Substitutions in a nanobody designed against an Emdodecavirus Ead/Ea22-like family protein

The target is an Ead/Ea22-like family protein from Emdodecavirus, possibly a single domain of it.

Target sequence: MYSVDERTELLEIIVNQHKDAYGFKPRGEAYVRLTKLSLIELRKEAEYLQAAVERAISDDEEREARAVAKFEQLVAETIELGAGNRETAIRWIIQGEGEDDLEFLEYKFGIPYGYLKKAA

Starting nanobody, numbered sequentially: QVQLQESGGGLVQAGGSLRLSCAGSGRTLSNALVAWFRQAPGKEREFVSSILVSSGSTVYRDSVKGRFTIARDNAANAVYLQMNSLKPEDTAVYYCAAVSFSSFRVYWGQGTQVTVSS

The predicted pose of the binder on its target:
Amino acid sequence: MYSVDERTELLEIIVNQHKDAYGFKPRGEAYVRLTKLSLIELRKEAEYLQAAVERAISDDEEREARAVAKFEQLVAETIELGAGNRETAIRWIIQGEGEDDLEFLEYKFGIPYGYLKKAA
Amino acid sequence: QVQLQESGGGLVQAGGSLRLSCAGSGRTLSNALVAWFRQAPGKEREFVSSILVSSGSTVYRDSVKGRFTIARDNAANAVYLQMNSLKPEDTAVYYCAAVSFSSFRVYWGQGTQVTVSS
């Protein structure tokens, strides 16, 4: 006895989990296989994929933390080489890149959205 | 592999002039912050001057303002420190350093000796 609403919801969740964990949605035969699973099997699939999503999030957070640490080391070195303070150092790093789009620079550096605006 | 090479040091009488050169090899300095430091025997290394090569913006230690000039030469991939009105207290090993904003790395030269006799 399965609700059409629960089955439809689980399939949507699983499709999104697959994209969040692996970077792409299931397609073709992979999707058809999911549509043939029982409700119990779908719940198990969603549980498995949730762990994969959480690992992907943790990996992204670790990558971002390393990028922030590297950027902060660059700031510290720029201060030492004459900028004298954090605000000036960040301004010089931005000027040195020659790019006006701070969001693009944040992407390029791998640091969080808005990080460079908060530092200014 | 990027290296910085200082040159132009030597012995000079007080009131004289020297021009130090910091030349980059293997990588352009065009995106770098380049700085000169100096260290006298038994003393801590101290900041002298810096230039943000992309903009030409400069900073000087107060004790050298008006006597020293830092400038860039992009064609030569080099930064120069023109030192005028030298004093015995300017005697030190002078080091250049560069921060590359593209690689997020700092590079140091080996140093060049400047000796100012009274």
């Amino acid at each position: 006895m399965y609700s059409v609403d629960e089955r439809t919801e689980l399939l949507e969740i699983i499709v999104n989990q697959h994209k969040d964990a692996y970077g792409f949605k299931p397609r073709g035969e992979a999707y058809v296989r999911l549509t043939k699973l029982s409700l119990i099997e779908l719940r198990k699939e969603a549980e498995y994929l949730q762990a994969a999503v959480e690992r992907a999030i943790s990996d992204d957070e670790e990558r971002e933390a390393r990028a922030v640490a590297k950027f902060e080391q660059l700031v510290a070195e720029t201060i030492e080489l004459g900028a004298g303070n954090r605000e000036t150092a960040i301004r010089w790093i931005i000027q040195g890149e020659g790019e006006d789009d701070l969001e693009f620079l944040e992407y390029k550096f791998g640091i969080p959205y808005g990080y460079l605006k908060k530092a200014a | 592999q990027v290296q910085l090479q200082e040159s132009g040091g030597g012995l000079v009488q007080a009131g004289g002039s020297l021009r130090l050169s910091c030349a980059g090899s293997g990588r352009t300095l065009s995106n770098a912050l380049v700085a000169w430091f100096r260290q006298a025997p038994g003393k801590e290394r101290e900041f002298v001057s810096s230039i943000l090569v992309s903009s030409g913006s400069t900073v000087y230690r107060d004790s050298v303002k008006g006597r020293f000039t830092i400038a860039r030469d992009n064609a030569a991939n080099a930064v120069y420190l023109q030192m005028n009105s030298l004093k015995p207290e300017d005697t030190a090993v002078y080091y250049c350093a560069a921060v590359s904003f593209s690689s997020f790395r700092v590079y140091w030269g080996q140093g060049t000796q400047v000796t100012v006799s009274s």

All structures and binding effects described here are predicted by computation, not measured.

Round 1 combines F101Q, S102T and V106K in the nanobody's CDR3 and is disfavored by the calculation. Originally, F101 lies against target L74, T78, W92, I93 and G96, S102 grazes E97, and V106 meets E77. The variant cannot be placed reliably. Losing an aromatic ring from a largely nonpolar site may be costly, but no substitution is isolated.

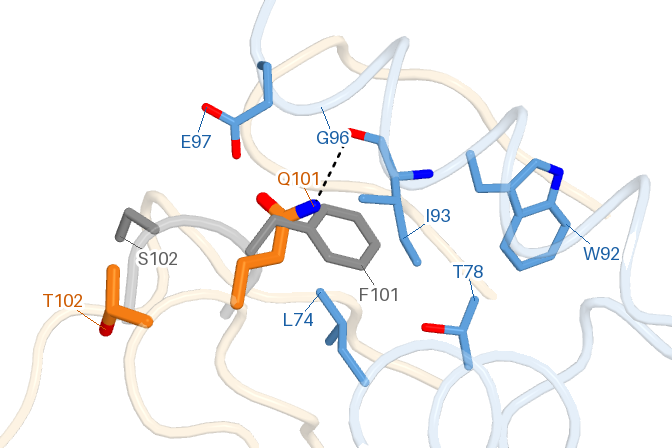
F101Q and S102T near target L74, W92 and E97, with old side chains gray, new ones orange and target residues blue. Each close-up shows one of several predicted models, with close polar atoms joined by dashes; the description keeps to bonds found in a majority of the models.

Round 2, L33T in CDR1, is predicted to diminish binding. The leucine rests on target T78, L81 and W92, whereas the variant has no dependable pose. The shorter, more polar threonine probably covers this patch less well.

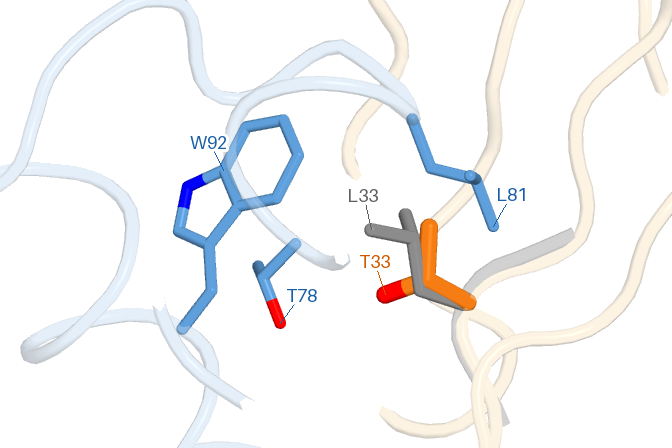
L33T overlaid on the earlier pose, with target T78, L81 and W92.

In round 3, V106I is inferior by the score. The valine sits against target E77, and adding a methylene leaves the binding mode uncertain. The contacts do not explain this sensitivity.

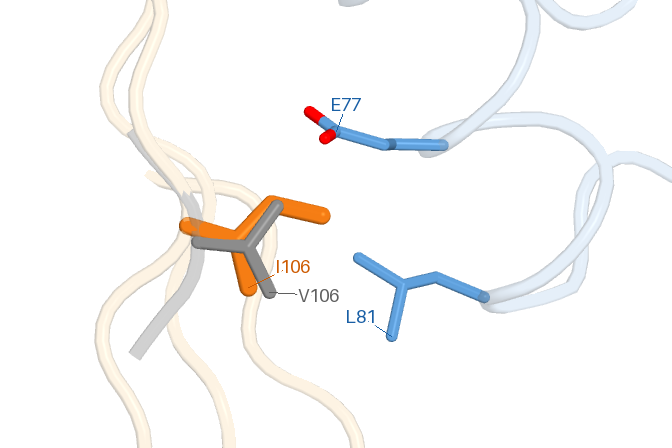
V106I with target E77 and L81.

Round 4 introduces F104Q in CDR3, which is predicted to stabilize the complex and enters the working design. The phenylalanine contacts target K70, F71, L74 and F109, and glutamine keeps all but F71. A flexible, polar side chain may be better suited to lying beside K70.

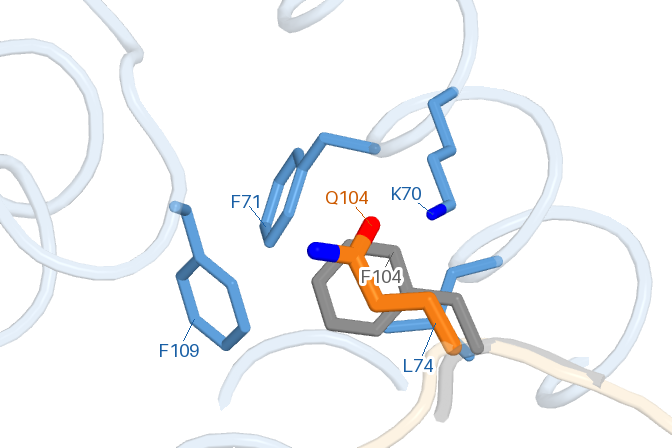
F104Q with target K70, F71, L74 and F109.

Round 5 combines F101D, S102G and Q104W and is predicted to bind far more weakly. The working design has the F101 and Q104 packing and a backbone hydrogen bond from S102 to target E97, but the variant yields no trustworthy pose. Charge in a nonpolar site, a looser backbone and a bulky indole could each contribute.

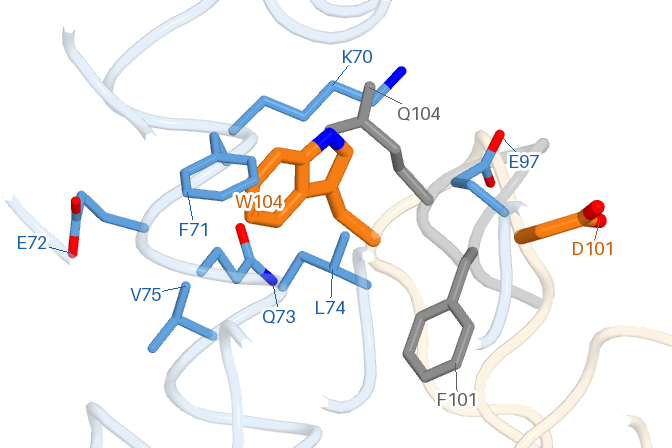
Q104W and F101D overlaid on the earlier pose, near target K70, F71, L74 and E97.

In round 6, the calculation disfavors S100Y in CDR3. The serine brushes target L74, while tyrosine makes no lasting target contact, and binder L33 loses its packing on target T78. The effect may therefore be indirect, through a shift in the loops.

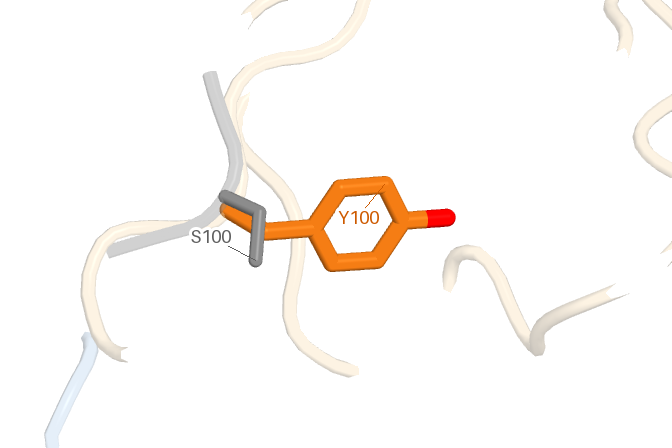
S100Y, with no target residue close enough to be drawn.

Round 7, L33W, is predicted to destabilize the complex greatly. The leucine's fit against target T78, L81 and W92 gives way to an unresolved pose. Tryptophan is probably too large, suggesting that shape matters here as well as hydrophobicity.

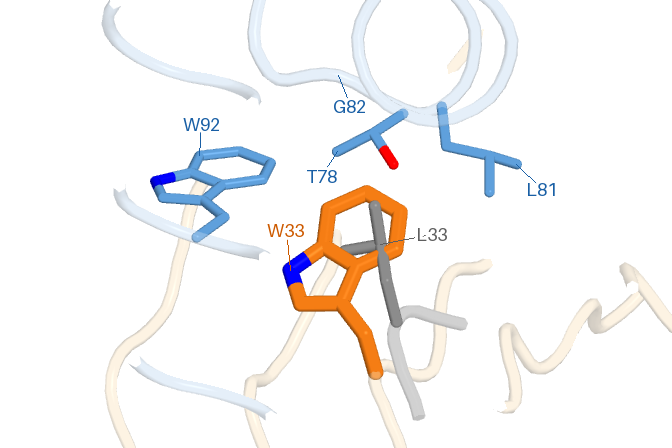
L33W with target T78, L81, G82 and W92.

With S54V in CDR2, round 8 is predicted to bind more tightly, and the valine joins the working design. Both side chains only skim target Q95 and G96, so the contacts do not account for the gain.

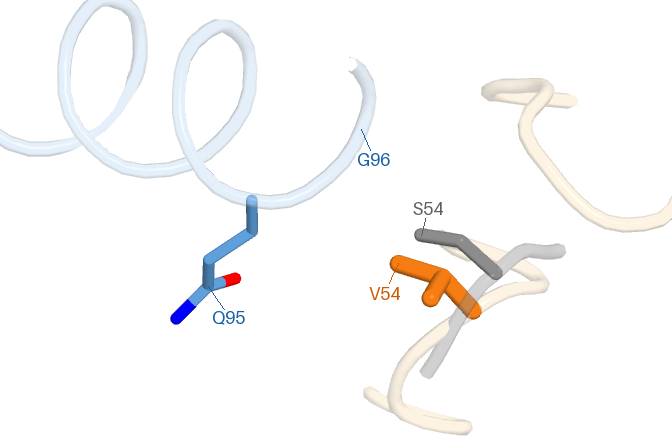
S54V with target Q95 and G96.

Round 9 brings together L52K and V59I in CDR2 with S100N, and is far inferior by the score. Beforehand, L52 and V59 both lean on target W92, L52 also meets Q95, and S100 grazes L74. The new complex cannot be modelled with confidence. Disturbed packing around W92 is a plausible cause, though the individual effects are unknown.

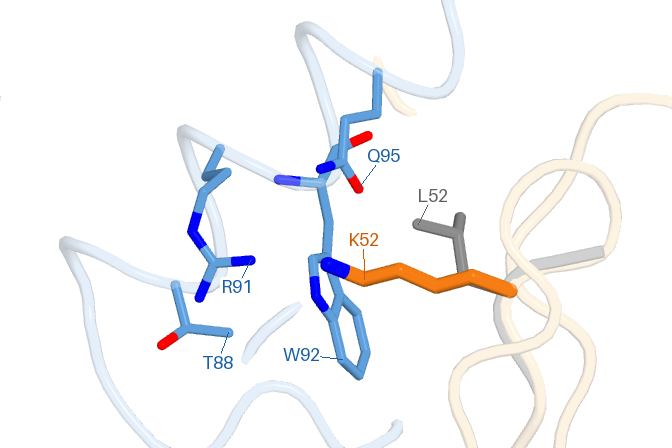
L52K overlaid on the earlier pose, with target T88, R91, W92 and Q95.

Round 10, L33P, is strongly disfavored by the calculation. The nanobody adopts a different pose, in which residue 33 contacts target Y48 instead of T78, L81 and W92. Proline shortens the side chain and constrains the backbone, either of which could undermine the original fit.

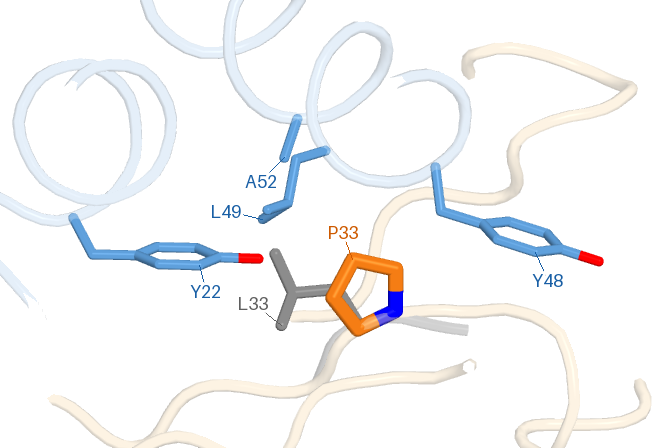
L33P with the old binder overlaid on the variant's pose, near target Y22, Y48, L49 and A52.

Round 11 combines S57T in CDR2 with V99L and S100F in CDR3. The set is predicted to boost binding and passes into the working design. V99 by now contacts only target L81, whereas leucine reaches L74, E77, T78 and L81. T57 lightly touches W92, where serine had no steady contact, and F100 gives up its predecessor's slight contact with L74. The leucine's broader coverage of the helix is an appealing explanation, but it is not tested alone.

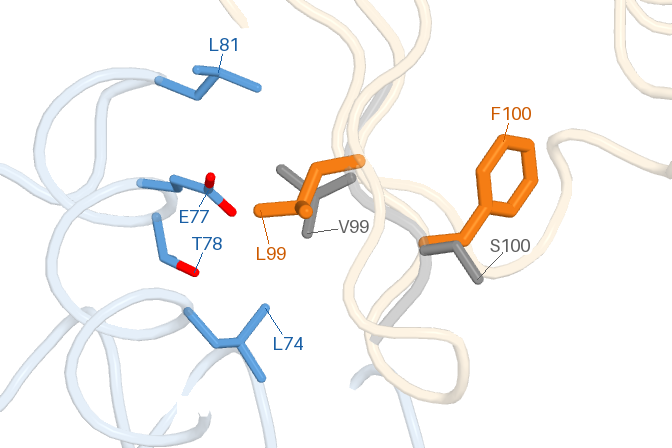
V99L and S100F with target L74, E77, T78 and L81.

Round 12 applies L33P to the updated working design and is predicted to diminish binding sharply. The leucine still packs against target T78, L81 and W92, and the proline variant has no reliable pose. The newer substitutions apparently cannot compensate for its loss.

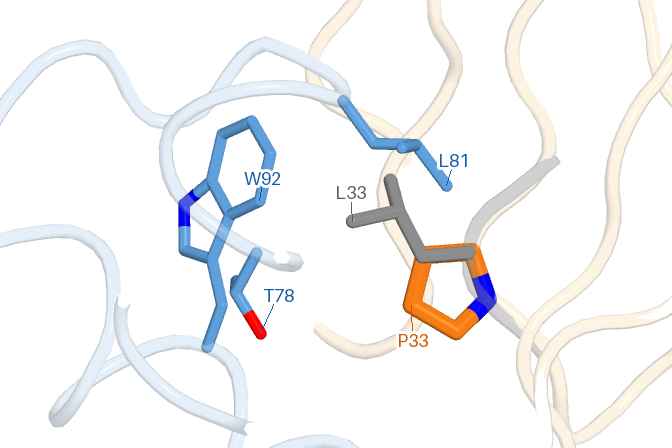
L33P overlaid on the earlier pose, with target T78, L81 and W92.

In round 13, T57V leaves the score essentially unchanged, and threonine is retained. Replacing the hydroxyl with a methyl turns a glancing contact with target W92 into real packing, yet this seems to add little.

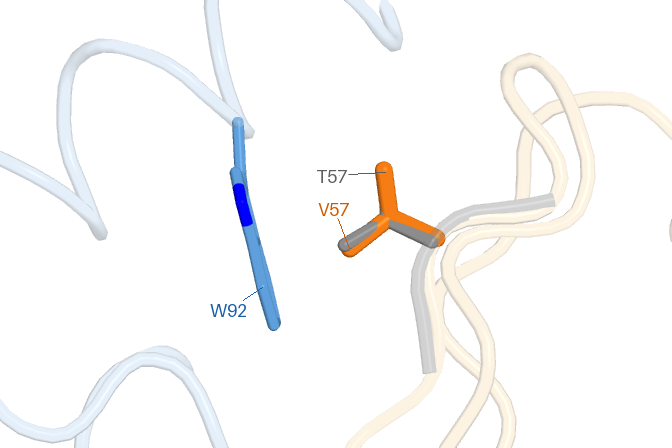
T57V with target W92.

Round 14, comprising L33Y, V54P and L99F, is predicted to bind much more weakly. The two leucines had covered target L74, E77, T78, L81 and W92 between them, with V54 just reaching Q95 and G96. No credible pose emerges for the variant. The rings may crowd the interface and proline may distort CDR2, but these effects cannot be separated.

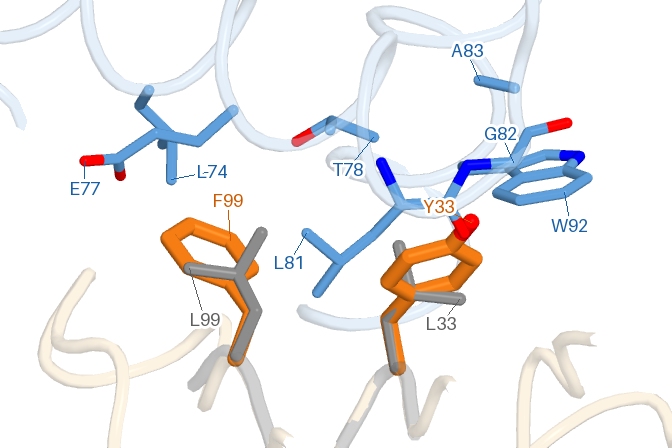
L99F and L33Y overlaid on the earlier pose, near target L74, T78, L81 and W92.

Round 15, V106T, is neutral by the calculation, so valine stays. Packing against target E77 is exchanged for a hydrogen bond to it. The bond may merely repay the cost of taking both polar groups out of water.

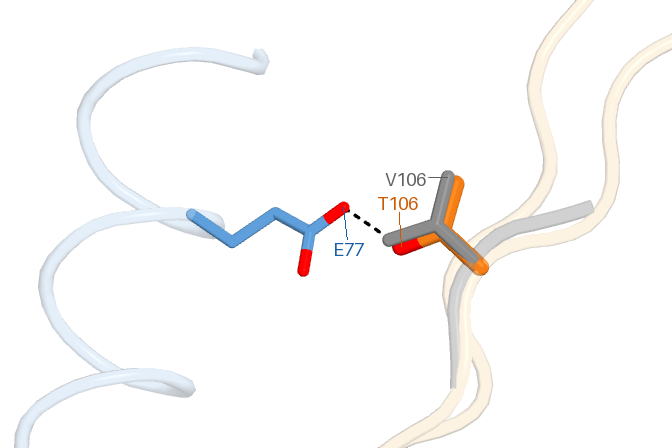
V106T with target E77.

Round 16 makes L33T, V54G and, at the base of CDR3, A97I, and is predicted to destabilize the complex severely. T33 keeps target L81 and W92 but loses T78, and G54 no longer reaches Q95 or G96. I97 presses on L81, which alanine only brushed. The loss is consistent with round 2, although any of the substitutions may contribute.

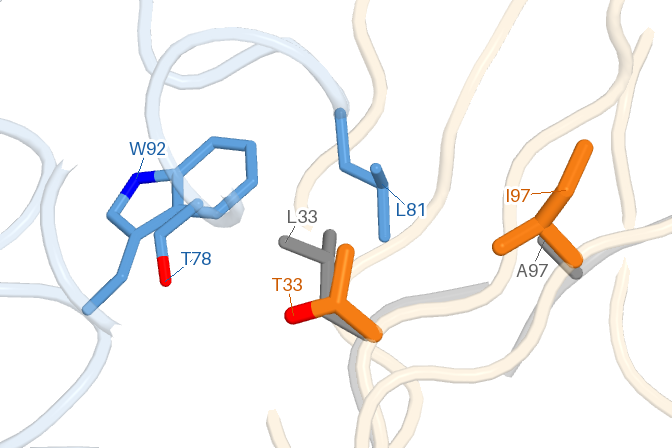
L33T and A97I with target T78, L81 and W92.

In round 17, V106A makes no appreciable difference to predicted binding and is not carried forward. Alanine lacks the valine's contact with target E77, which suggests that this contact contributes little.

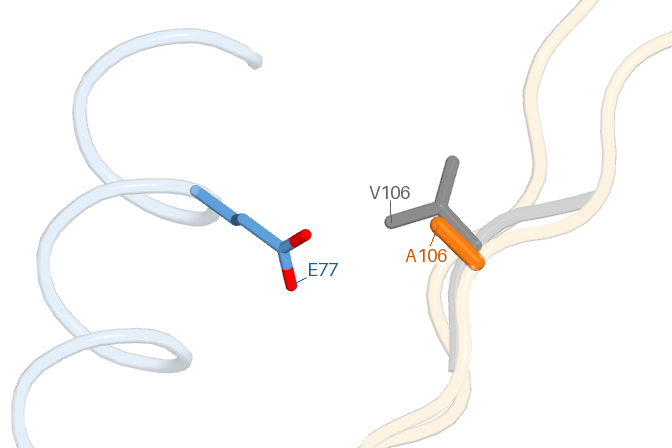
V106A with target E77.

Round 18, L52E, is heavily disfavored by the calculation. Glutamate stays against target W92 but loses Q95, which binder V54 now contacts. Elsewhere, L99 loses target L81, Q104 loses F109, and the S102 hydrogen bond to E97 disappears. A carboxylate probably sits poorly against the indole, shifting the nanobody enough to loosen CDR3.

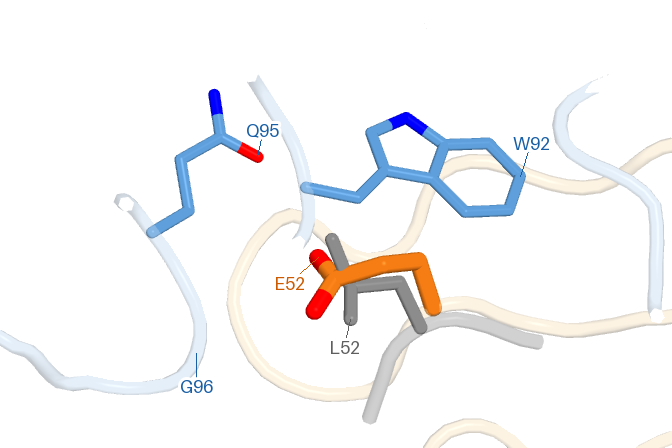
L52E with target W92, Q95 and G96.

The best design overall dates from round 11 and carries S54V, S57T, V99L, S100F and F104Q. It is predicted to bind far more tightly than the starting nanobody, with moderate confidence in the modelled interface.

Final sequence: QVQLQESGGGLVQAGGSLRLSCAGSGRTLSNALVAWFRQAPGKEREFVSSILVVSGTTVYRDSVKGRFTIARDNAANAVYLQMNSLKPEDTAVYYCAALFFSSQRVYWGQGTQVTVSS

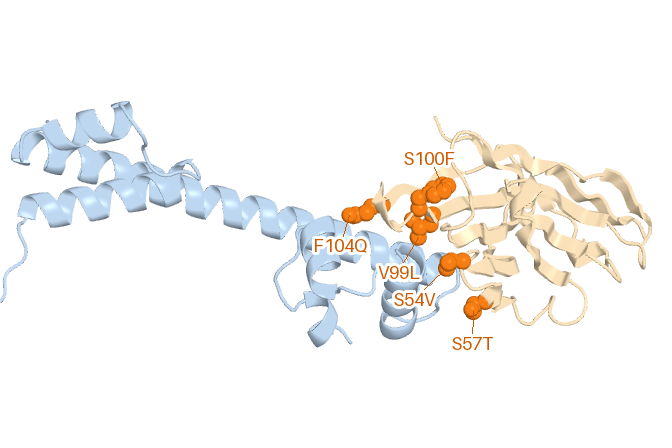
The final complex, with the target pale blue, the nanobody pale orange and substituted side chains as orange spheres.

The predictions favor a binder that covers the target's helical surface around L74, T78, L81 and W92 with closely fitting nonpolar side chains. Leucine is preferred at binder position 33 over threonine, proline and tryptophan, and at 52 over glutamate. L99, F101 and V59 extend this packing, although none is tested alone. Binder A35 and framework F37 and F47 surround target L81, while S50 hydrogen-bonds to its backbone and the S102 backbone bonds to target E97.

Toward the edges, the calculation prefers glutamine to phenylalanine at binder position 104 and valine to serine at 54. Position 57 accepts threonine or valine. Position 106 accepts valine, threonine or alanine, though isoleucine is disfavored in the starting design. The predictions argue against resizing L33, placing charge against target W92, and substituting polar residues for F101, the last on evidence from combined substitutions only. An added contact or hydrogen bond at the rim does not by itself improve predicted binding.